Redesigning an antibody Fv against a Micromonospora VOC domain protein

A tryptophan on a strand near the N-terminus is the most distinctive residue of this site on a VOC domain-containing protein from Micromonospora. The site also includes other aromatic and aliphatic side chains, loops bearing glutamates, and a proline-rich C-terminal tail.

Target: MTISNAVTWFEIGTERPDEAQRFYGDLFGWRFTEEGTGETSYRTTEGAGAGIGGAIRGTAGTGPNYAIFYVQVTDVAETCRRAEAAGGKVVVPVKTNPNGLTLAHLLDPAGNHVGVFAPPPAGA

Starting Fv: VH: QVQLVQSGAEVKKPGASVKVSCKASGYTSLIGSYHWVRQAPGQGLEWMGWINVGDGTANYTQMFQGRVTMTRDTSISTAYMEVSRLRSDDTAVYYCARYGYTMLTYENKQVWGKGTTVTVSS VL: QSALTQPPSASGSPGQSVTISCTGTSSNIGGYNFVSWYQQHPGKAPKLMIYEVSKRPSGVPDRFSGSKSGNTASLTVSGLQAEDEADYYCSSLASRYTIVFGGGTKLTVL

Here is the predicted structure of the unmutated complex.
Amino acid sequence: MTISNAVTWFEIGTERPDEAQRFYGDLFGWRFTEEGTGETSYRTTEGAGAGIGGAIRGTAGTGPNYAIFYVQVTDVAETCRRAEAAGGKVVVPVKTNPNGLTLAHLLDPAGNHVGVFAPPPAGA
Amino acid sequence: QVQLVQSGAEVKKPGASVKVSCKASGYTSLIGSYHWVRQAPGQGLEWMGWINVGDGTANYTQMFQGRVTMTRDTSISTAYMEVSRLRSDDTAVYYCARYGYTMLTYENKQVWGKGTTVTVSS
Amino acid sequence: QSALTQPPSASGSPGQSVTISCTGTSSNIGGYNFVSWYQQHPGKAPKLMIYEVSKRPSGVPDRFSGSKSGNTASLTVSGLQAEDEADYYCSSLASRYTIVFGGGTKLTVL
Repeated sequence: MTISNAVTWFEIGTERPDEAQRFYGDLFGWRFTEEGTGETSYRTTEGAGAGIGGAIRGTAGTGPNYAIFYVQVTDVAETCRRAEAAGGKVVVPVKTNPNGLTLAHLLDPAGNHVGVFAPPPAGA
Repeated sequence: QVQLVQSGAEVKKPGASVKVSCKASGYTSLIGSYHWVRQAPGQGLEWMGWINVGDGTANYTQMFQGRVTMTRDTSISTAYMEVSRLRSDDTAVYYCARYGYTMLTYENKQVWGKGTTVTVSS
Repeated sequence: QSALTQPPSASGSPGQSVTISCTGTSSNIGGYNFVSWYQQHPGKAPKLMIYEVSKRPSGVPDRFSGSKSGNTASLTVSGLQAEDEADYYCSSLASRYTIVFGGGTKLTVL
């Protein structure tokens, strides 16, 4: 078994990514690198280098702003099925990126927003 | 961009251990993986295993199970690979490779170190 | 013995095309679309030329192309140039957590 159910990433979804970058940069000293291309802004950070990393994702006004963590799981689709059976909801369906990374967004039974992902296959 | 700087060459006797380091310079995501691949003189590439950067879990080929340990220290962007109970046929160049990804990934991003020569001789 | 079989050598003249094969099983090449090809010049680290069967990283010229059919992957190098003389290795997933390499092919440009 090579994948845990650990929180290993965070994501801040916002319609104002420049403003968010300045806020977290000024407040906490986080530095960011733009990884997005075209219409999608995705700025990654190591935070202060002690803990998990994450990103500011530009939403371009689609959907509400959010600040979530991602749980790293073995199987996102199975996790989604188990989440719905346990009273949660899938609000962003399973998406598979070209490199095989899969992700989804859930609400817990009280409506808290959480992400899940599975890393790409080894060597991908 | 990212570069991987590996520790220097090692000469060891049979039965000893060696620990090779692989430091990522430049900005790196705190998720991704490090892979270790070795190449004996005149031979092909041999995959040894990998470590997940996010949670530190590792997977090794069966040949190395019980003799290899892969670790990482995210605070200094460094991966380590240690081989114990060295034999003469462990003489090889040991490469680290880093595979980076994010939730938004458009192409494979893969970086290799220059290799670390480990010589095991009596 | 390597888990993936490549010819030990291949050759071609400048400007020609050469295809290098990489044969595995339904458990690796046949079961996954995660074949990679690496170029290695003497004394250097391997360089990724093809990933996910047929994709090229930025900076790799389009005269390098990859494909697969069944359990066999192929690397084609067209318009051969002197600098293409190197060792070439294929790799494939063998499970979601493991990778295997081919034995390598020495490409000579005549």

All structures and binding outcomes here are computed, not measured. Binder residues are labelled HC (heavy chain) or LC (light chain), and unlabelled residues belong to the target. Numbering runs sequentially along each chain and follows no antibody scheme.

In the starting model, HC M103 lies against W9, Y70, L101 and F117, while HC I31 meets T8 and W9. HC Y27 rests along T44 to E46, and both chains contact the tail, P119 to A124. Each round mutates the running best, initially this design.

In round 1, if we introduce HC Y106L and LC I99Q, we see steady predicted binding. The leucine trades glancing contact with T37 and T40 for packing on G36, and the glutamine replaces packing on A122 with a hydrogen bond to its backbone. HC M103 loses L101. Gains and losses may cancel, and neither mutation is kept.

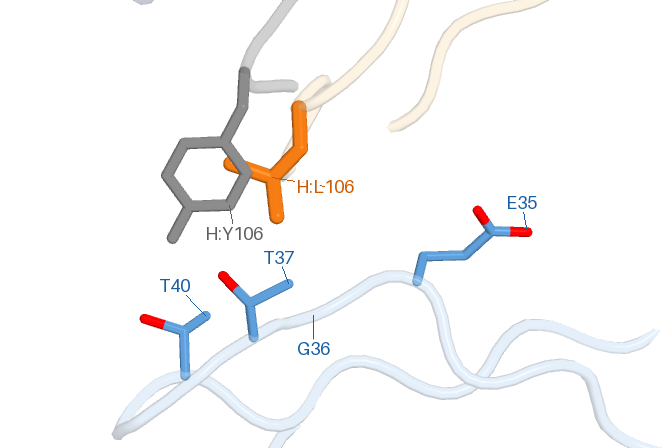
HC Y106L near E35, G36, T37 and T40, with the old side chain gray, the new one orange and target residues blue. Each close-up shows one of several predicted models, with close polar atoms joined by dashes; some don't hold up in repeat predictions, and the text doesn't count them.

In round 2, the verdict on HC Y27G with LC L93R is greatly reduced predicted binding. The tyrosine had hydrogen-bonded to T44 and the T45 backbone, and the leucine had rested on P121. The variant cannot be placed reliably, so the cost of removing a ring or putting charge beside proline can only be inferred. Both are dropped.

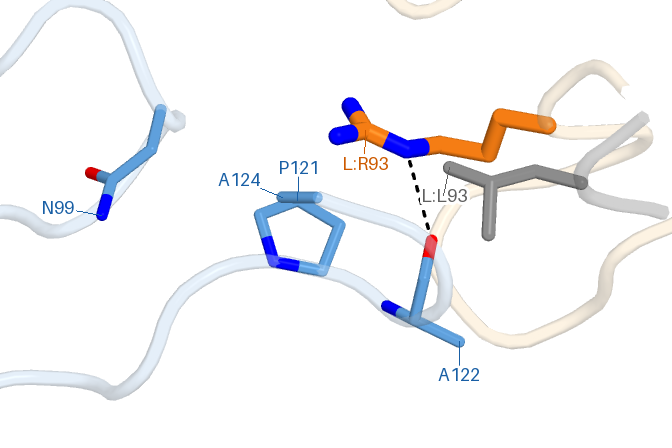
LC L93R near N99, P121, A122 and A124.

In round 3, the variant with HC Y27F and LC Y97A has far lower predicted affinity than the running best. Phenylalanine lacks tyrosine's hydrogen-bonding hydroxyl, while LC Y97 had only grazed A122. This casts suspicion on the heavy-chain mutation, but the pose is again uncertain, and the pair is discarded.

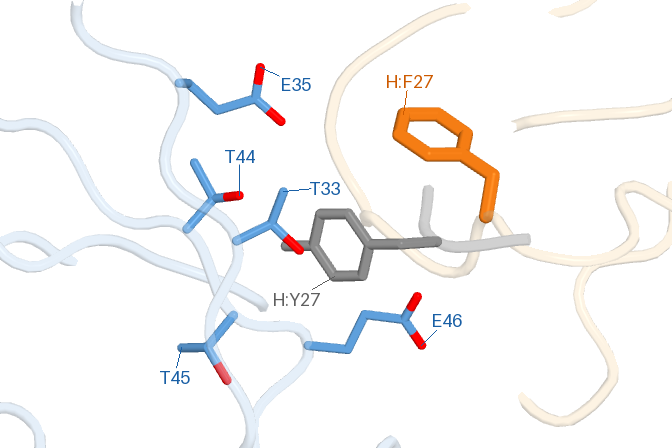
HC Y27F laid onto the earlier design's pose, near T44, T45 and E46.

In round 4, once HC Y99K and HC T105G are made, the binder is predicted to grip more tightly than the running best does. The lysine, like the tyrosine, only brushes G123 and A124. The glycine turns slight contact with N97 to N99 into a backbone-to-backbone hydrogen bond with N99, and HC M103 gains L103. Glycine's flexibility may let the loop settle closer, though either mutation could contribute. Both carry forward.

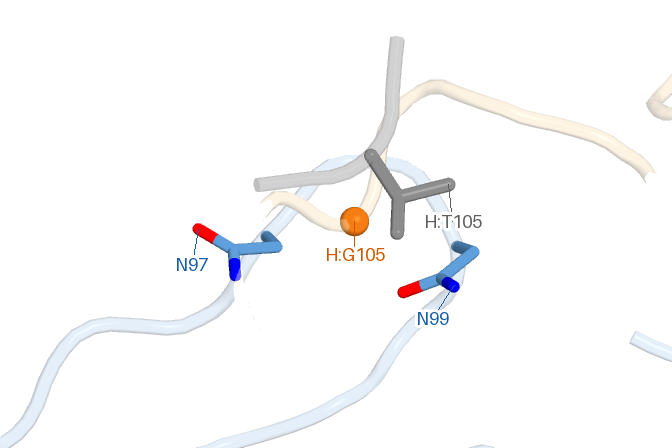
HC T105G beside N97 and N99.

In round 5, introducing HC I31V and LC I99W gives looser predicted binding. The shorter valine touches T8 and W9, where isoleucine had reached W9 and F117. Tryptophan shifts its packing from A122 and G123 to A122 and A124, and bonds to the A122 backbone. Further hydrogen bonds to the tail apparently fail to compensate, and the running best stands.

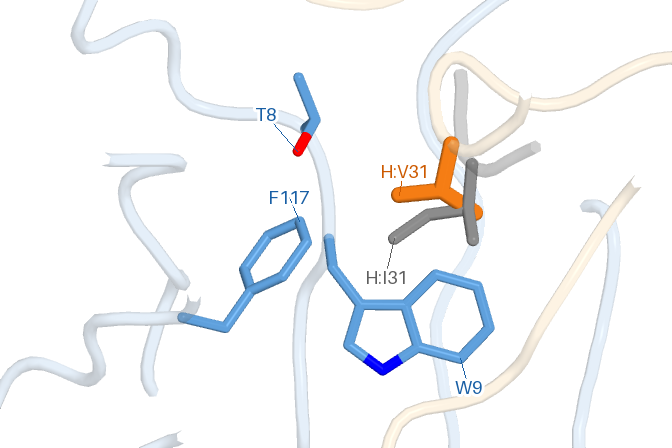
HC I31V beside T8, W9 and F117.

In round 6, the verdict on HC G54T with HC D55G is sharply reduced predicted binding. Threonine adds packing on T8 and a hydrogen bond to Q72, but the aspartate's bonds to Q72 and the I3 backbone disappear. Moving a glycine may also strain this turn. Neither is retained.

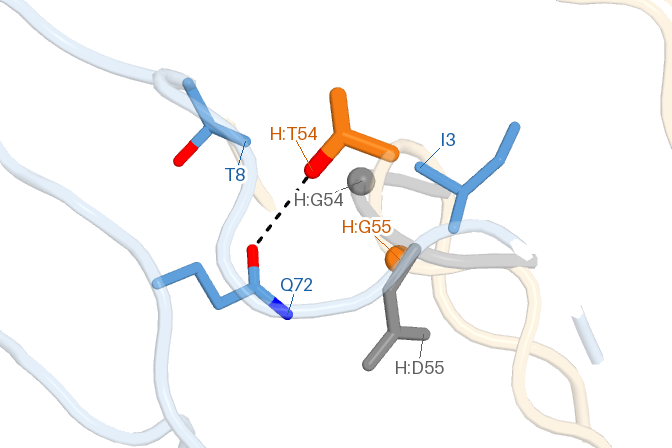
HC G54T and HC D55G near I3, T8 and Q72.

In round 7, the variant with LC Y97F and LC I99F has lower computed affinity. The first position remains at the interface margin, while the second exchanges packing on A122 and G123 for a faint touch on A122. As in round 5, an aromatic ring may fit poorly here. The pair is set aside.

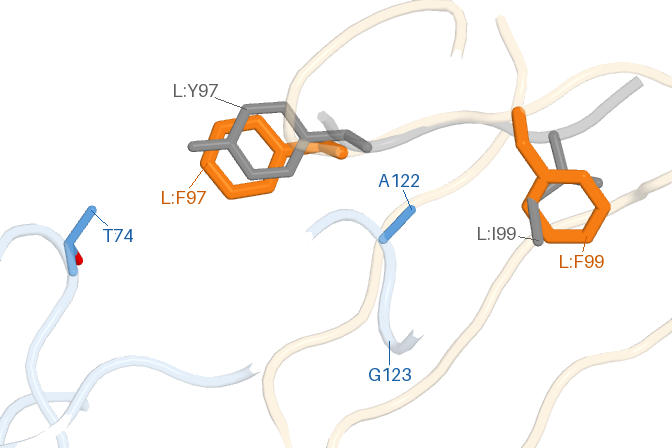
LC Y97F and LC I99F near T74, A122 and G123.

In round 8, once HC G32A and HC T102S are made, the modelled grip tightens. Neither glycine nor alanine makes lasting target contact. Serine gives up threonine's packing on W9 and bonds through its backbone to N99. Elsewhere HC S33 and HC Y101 gain G123 and HC Y106 gains T37, while contacts with L101 and L103 lapse. The loops appear to resettle, and both mutations join the running best.

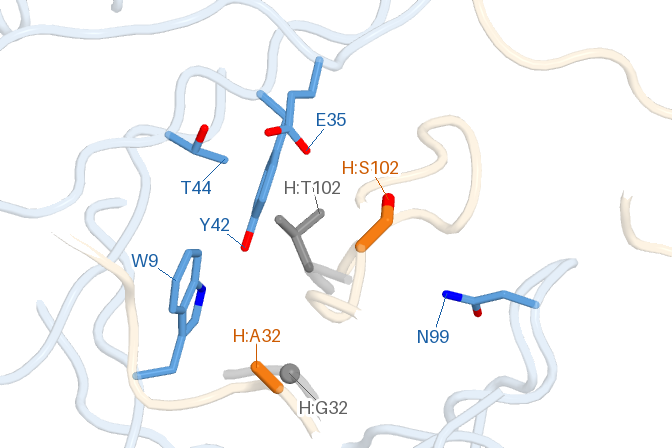
HC G32A and HC T102S with W9, E35, Y42, T44 and N99.

In round 9, if we introduce LC F34K and LC L93R, predicted binding loosens. Phenylalanine had packed against N99, P121 and A124, whereas lysine hardly engages the target. Arginine preserves leucine's contacts with P121 and A122, but heavy-chain hydrogen bonds to the tail vanish. This patch seems to prefer nonpolar partners, and both mutations are dropped.

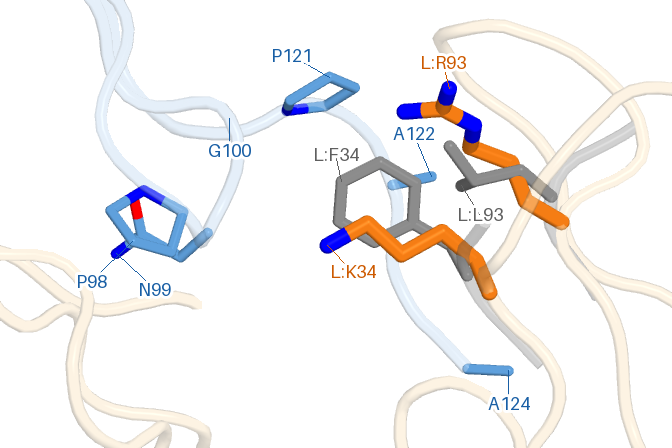
LC F34K and LC L93R near N99, P121, A122 and A124.

In round 10, the verdict on HC T28S with HC L30M is essentially unchanged predicted binding. Serine loses a backbone hydrogen bond to E46, while methionine keeps leucine's contacts with T8 and I52 and adds G51. Another hydrophobic side chain seems tolerable there, but neither mutation is adopted.

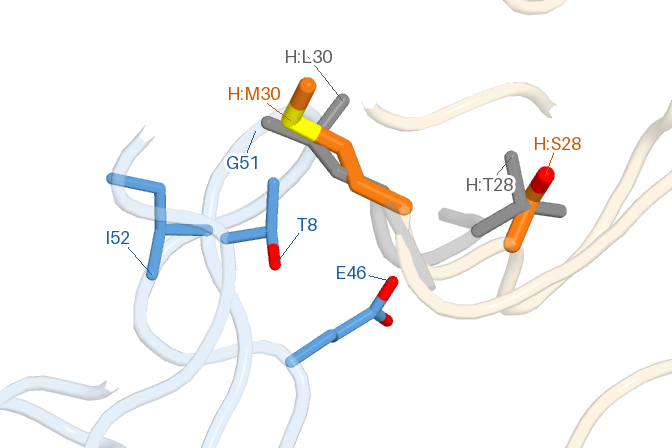
HC T28S and HC L30M near T8, E46, G51 and I52.

In round 11, the variant with HC K99R and HC S102T has lower predicted affinity. Arginine packs against A124 and bonds to its backbone, where lysine had merely skimmed G123. Restoring threonine, however, forfeits the backbone bond to N99, and HC I31 loses F117. Together with round 8, this suggests that serine suits the loop better. The running best is unchanged.

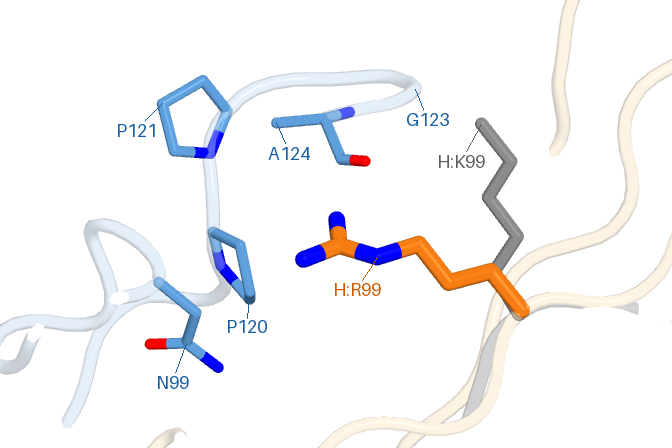
HC K99R near N99, P120, P121, G123 and A124.

In round 12, once HC Y27E and HC Y101H are made, the binder is expected to grip far more loosely. HC Y27, by now lying against E46, G49 and A50, becomes a glutamate that scarcely reaches T33, perhaps because E46 repels it. Histidine keeps P120 but loses P119 and G123, and the whole pose shifts. Both are rejected.

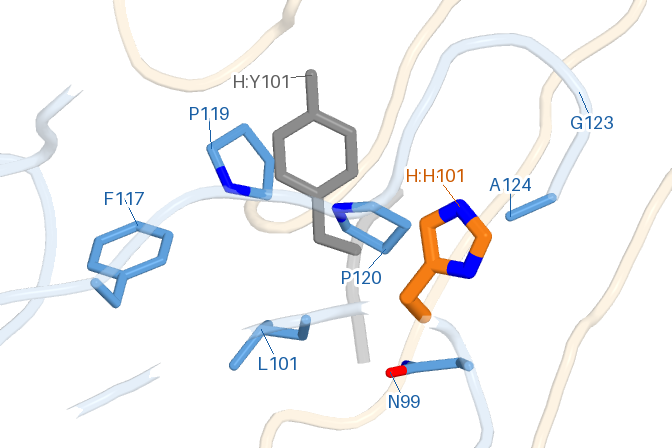
HC Y101H near L101, F117, P119, P120 and G123.

In round 13, introducing HC Y27F and HC L30N gives much looser predicted binding. Phenylalanine retains only a trace of contact with E46, and polar asparagine abandons leucine's packing on T8 and I52. HC I31 also loses T8 and F117, suggesting that the disturbance spreads along the loop. Neither is kept.

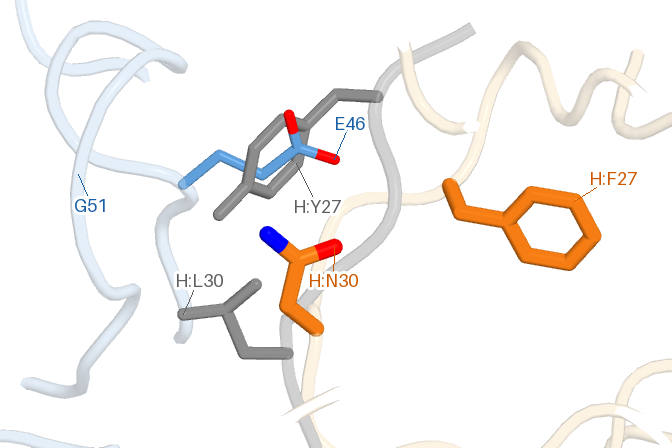
HC Y27F and HC L30N near E46 and G51, with the old binder laid onto the new pose.

In round 14, the verdict on HC I31V with LC F34L is reduced predicted binding. Valine keeps isoleucine's partners, T8, W9 and F117, while leucine holds N99 and A124 but misses P121. HC E107 also loses E35. Smaller side chains may fill these spaces less well, and the pair is discarded.

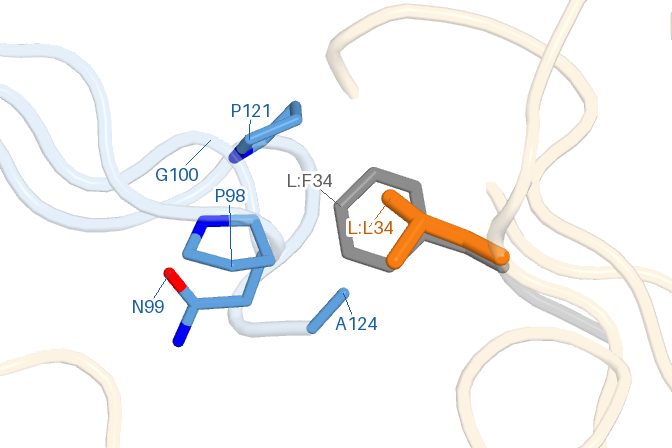
LC F34L near N99, G100, P121 and A124.

In round 15, the variant with HC G100R and LC I99A has higher predicted affinity than the running best. Where glycine made no steady contact, arginine forms a salt bridge with E35. Alanine largely relinquishes isoleucine's packing on A122. HC K99 gains a hydrogen bond to the A124 backbone and HC Y106 one to T37, although some other tail contacts fade. Charge pairing is a plausible cause, but its effect cannot be separated from the alanine's. Both are kept.

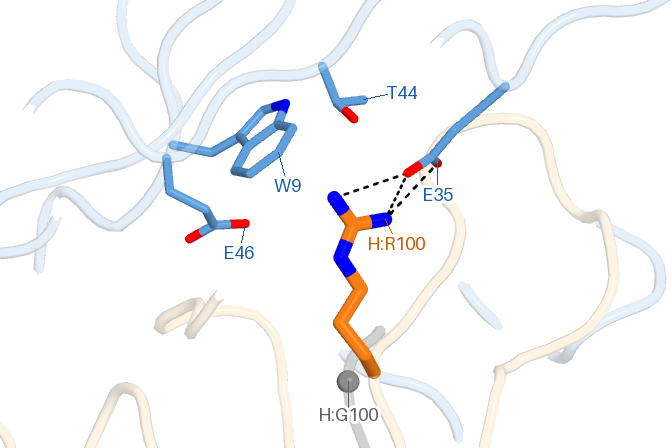
HC G100R with W9, E35, T44 and E46.

The overall best design carries HC G32A, HC Y99K, HC G100R, HC T102S, HC T105G and LC I99A, and is predicted to bind far better than the start.

Final Fv: VH: QVQLVQSGAEVKKPGASVKVSCKASGYTSLIASYHWVRQAPGQGLEWMGWINVGDGTANYTQMFQGRVTMTRDTSISTAYMEVSRLRSDDTAVYYCARKRYSMLGYENKQVWGKGTTVTVSS VL: QSALTQPPSASGSPGQSVTISCTGTSSNIGGYNFVSWYQQHPGKAPKLMIYEVSKRPSGVPDRFSGSKSGNTASLTVSGLQAEDEADYYCSSLASRYTAVFGGGTKLTVL

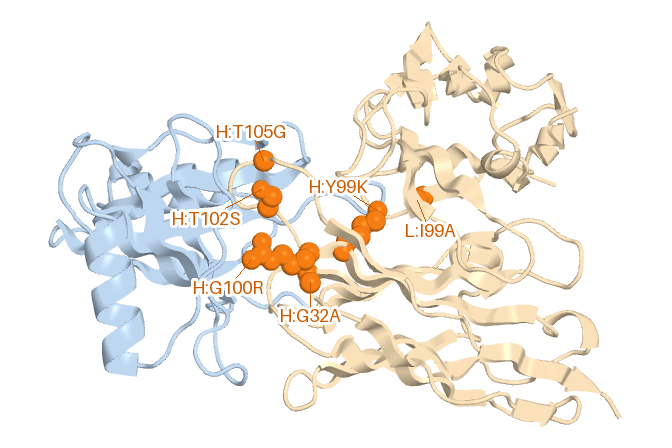
The final complex, with the target pale blue, the binder pale orange and side chains that differ from the start as orange spheres.

Because mutations came in pairs, preferences at single positions remain inferences. The predictions favor a hydrophobic centre, with HC I31 and the unmutated HC M103 against W9 and F117, and leucine or methionine at HC position 30. They favor keeping HC Y27 beside E46, since every variant lacking it fares far worse. Along the tail they favor the rings of HC Y101 and LC F34, along with nonpolar LC L93. Around this packing, they favor small residues at HC positions 102 and 105, where the loop backbone approaches N99, and arginine at HC position 100 opposite E35.

The predictions argue against shortening HC I31, moving the glycine in the turn at HC G54 and HC D55, placing positive charge at LC positions 34 and 93, or putting an aromatic ring at LC position 99.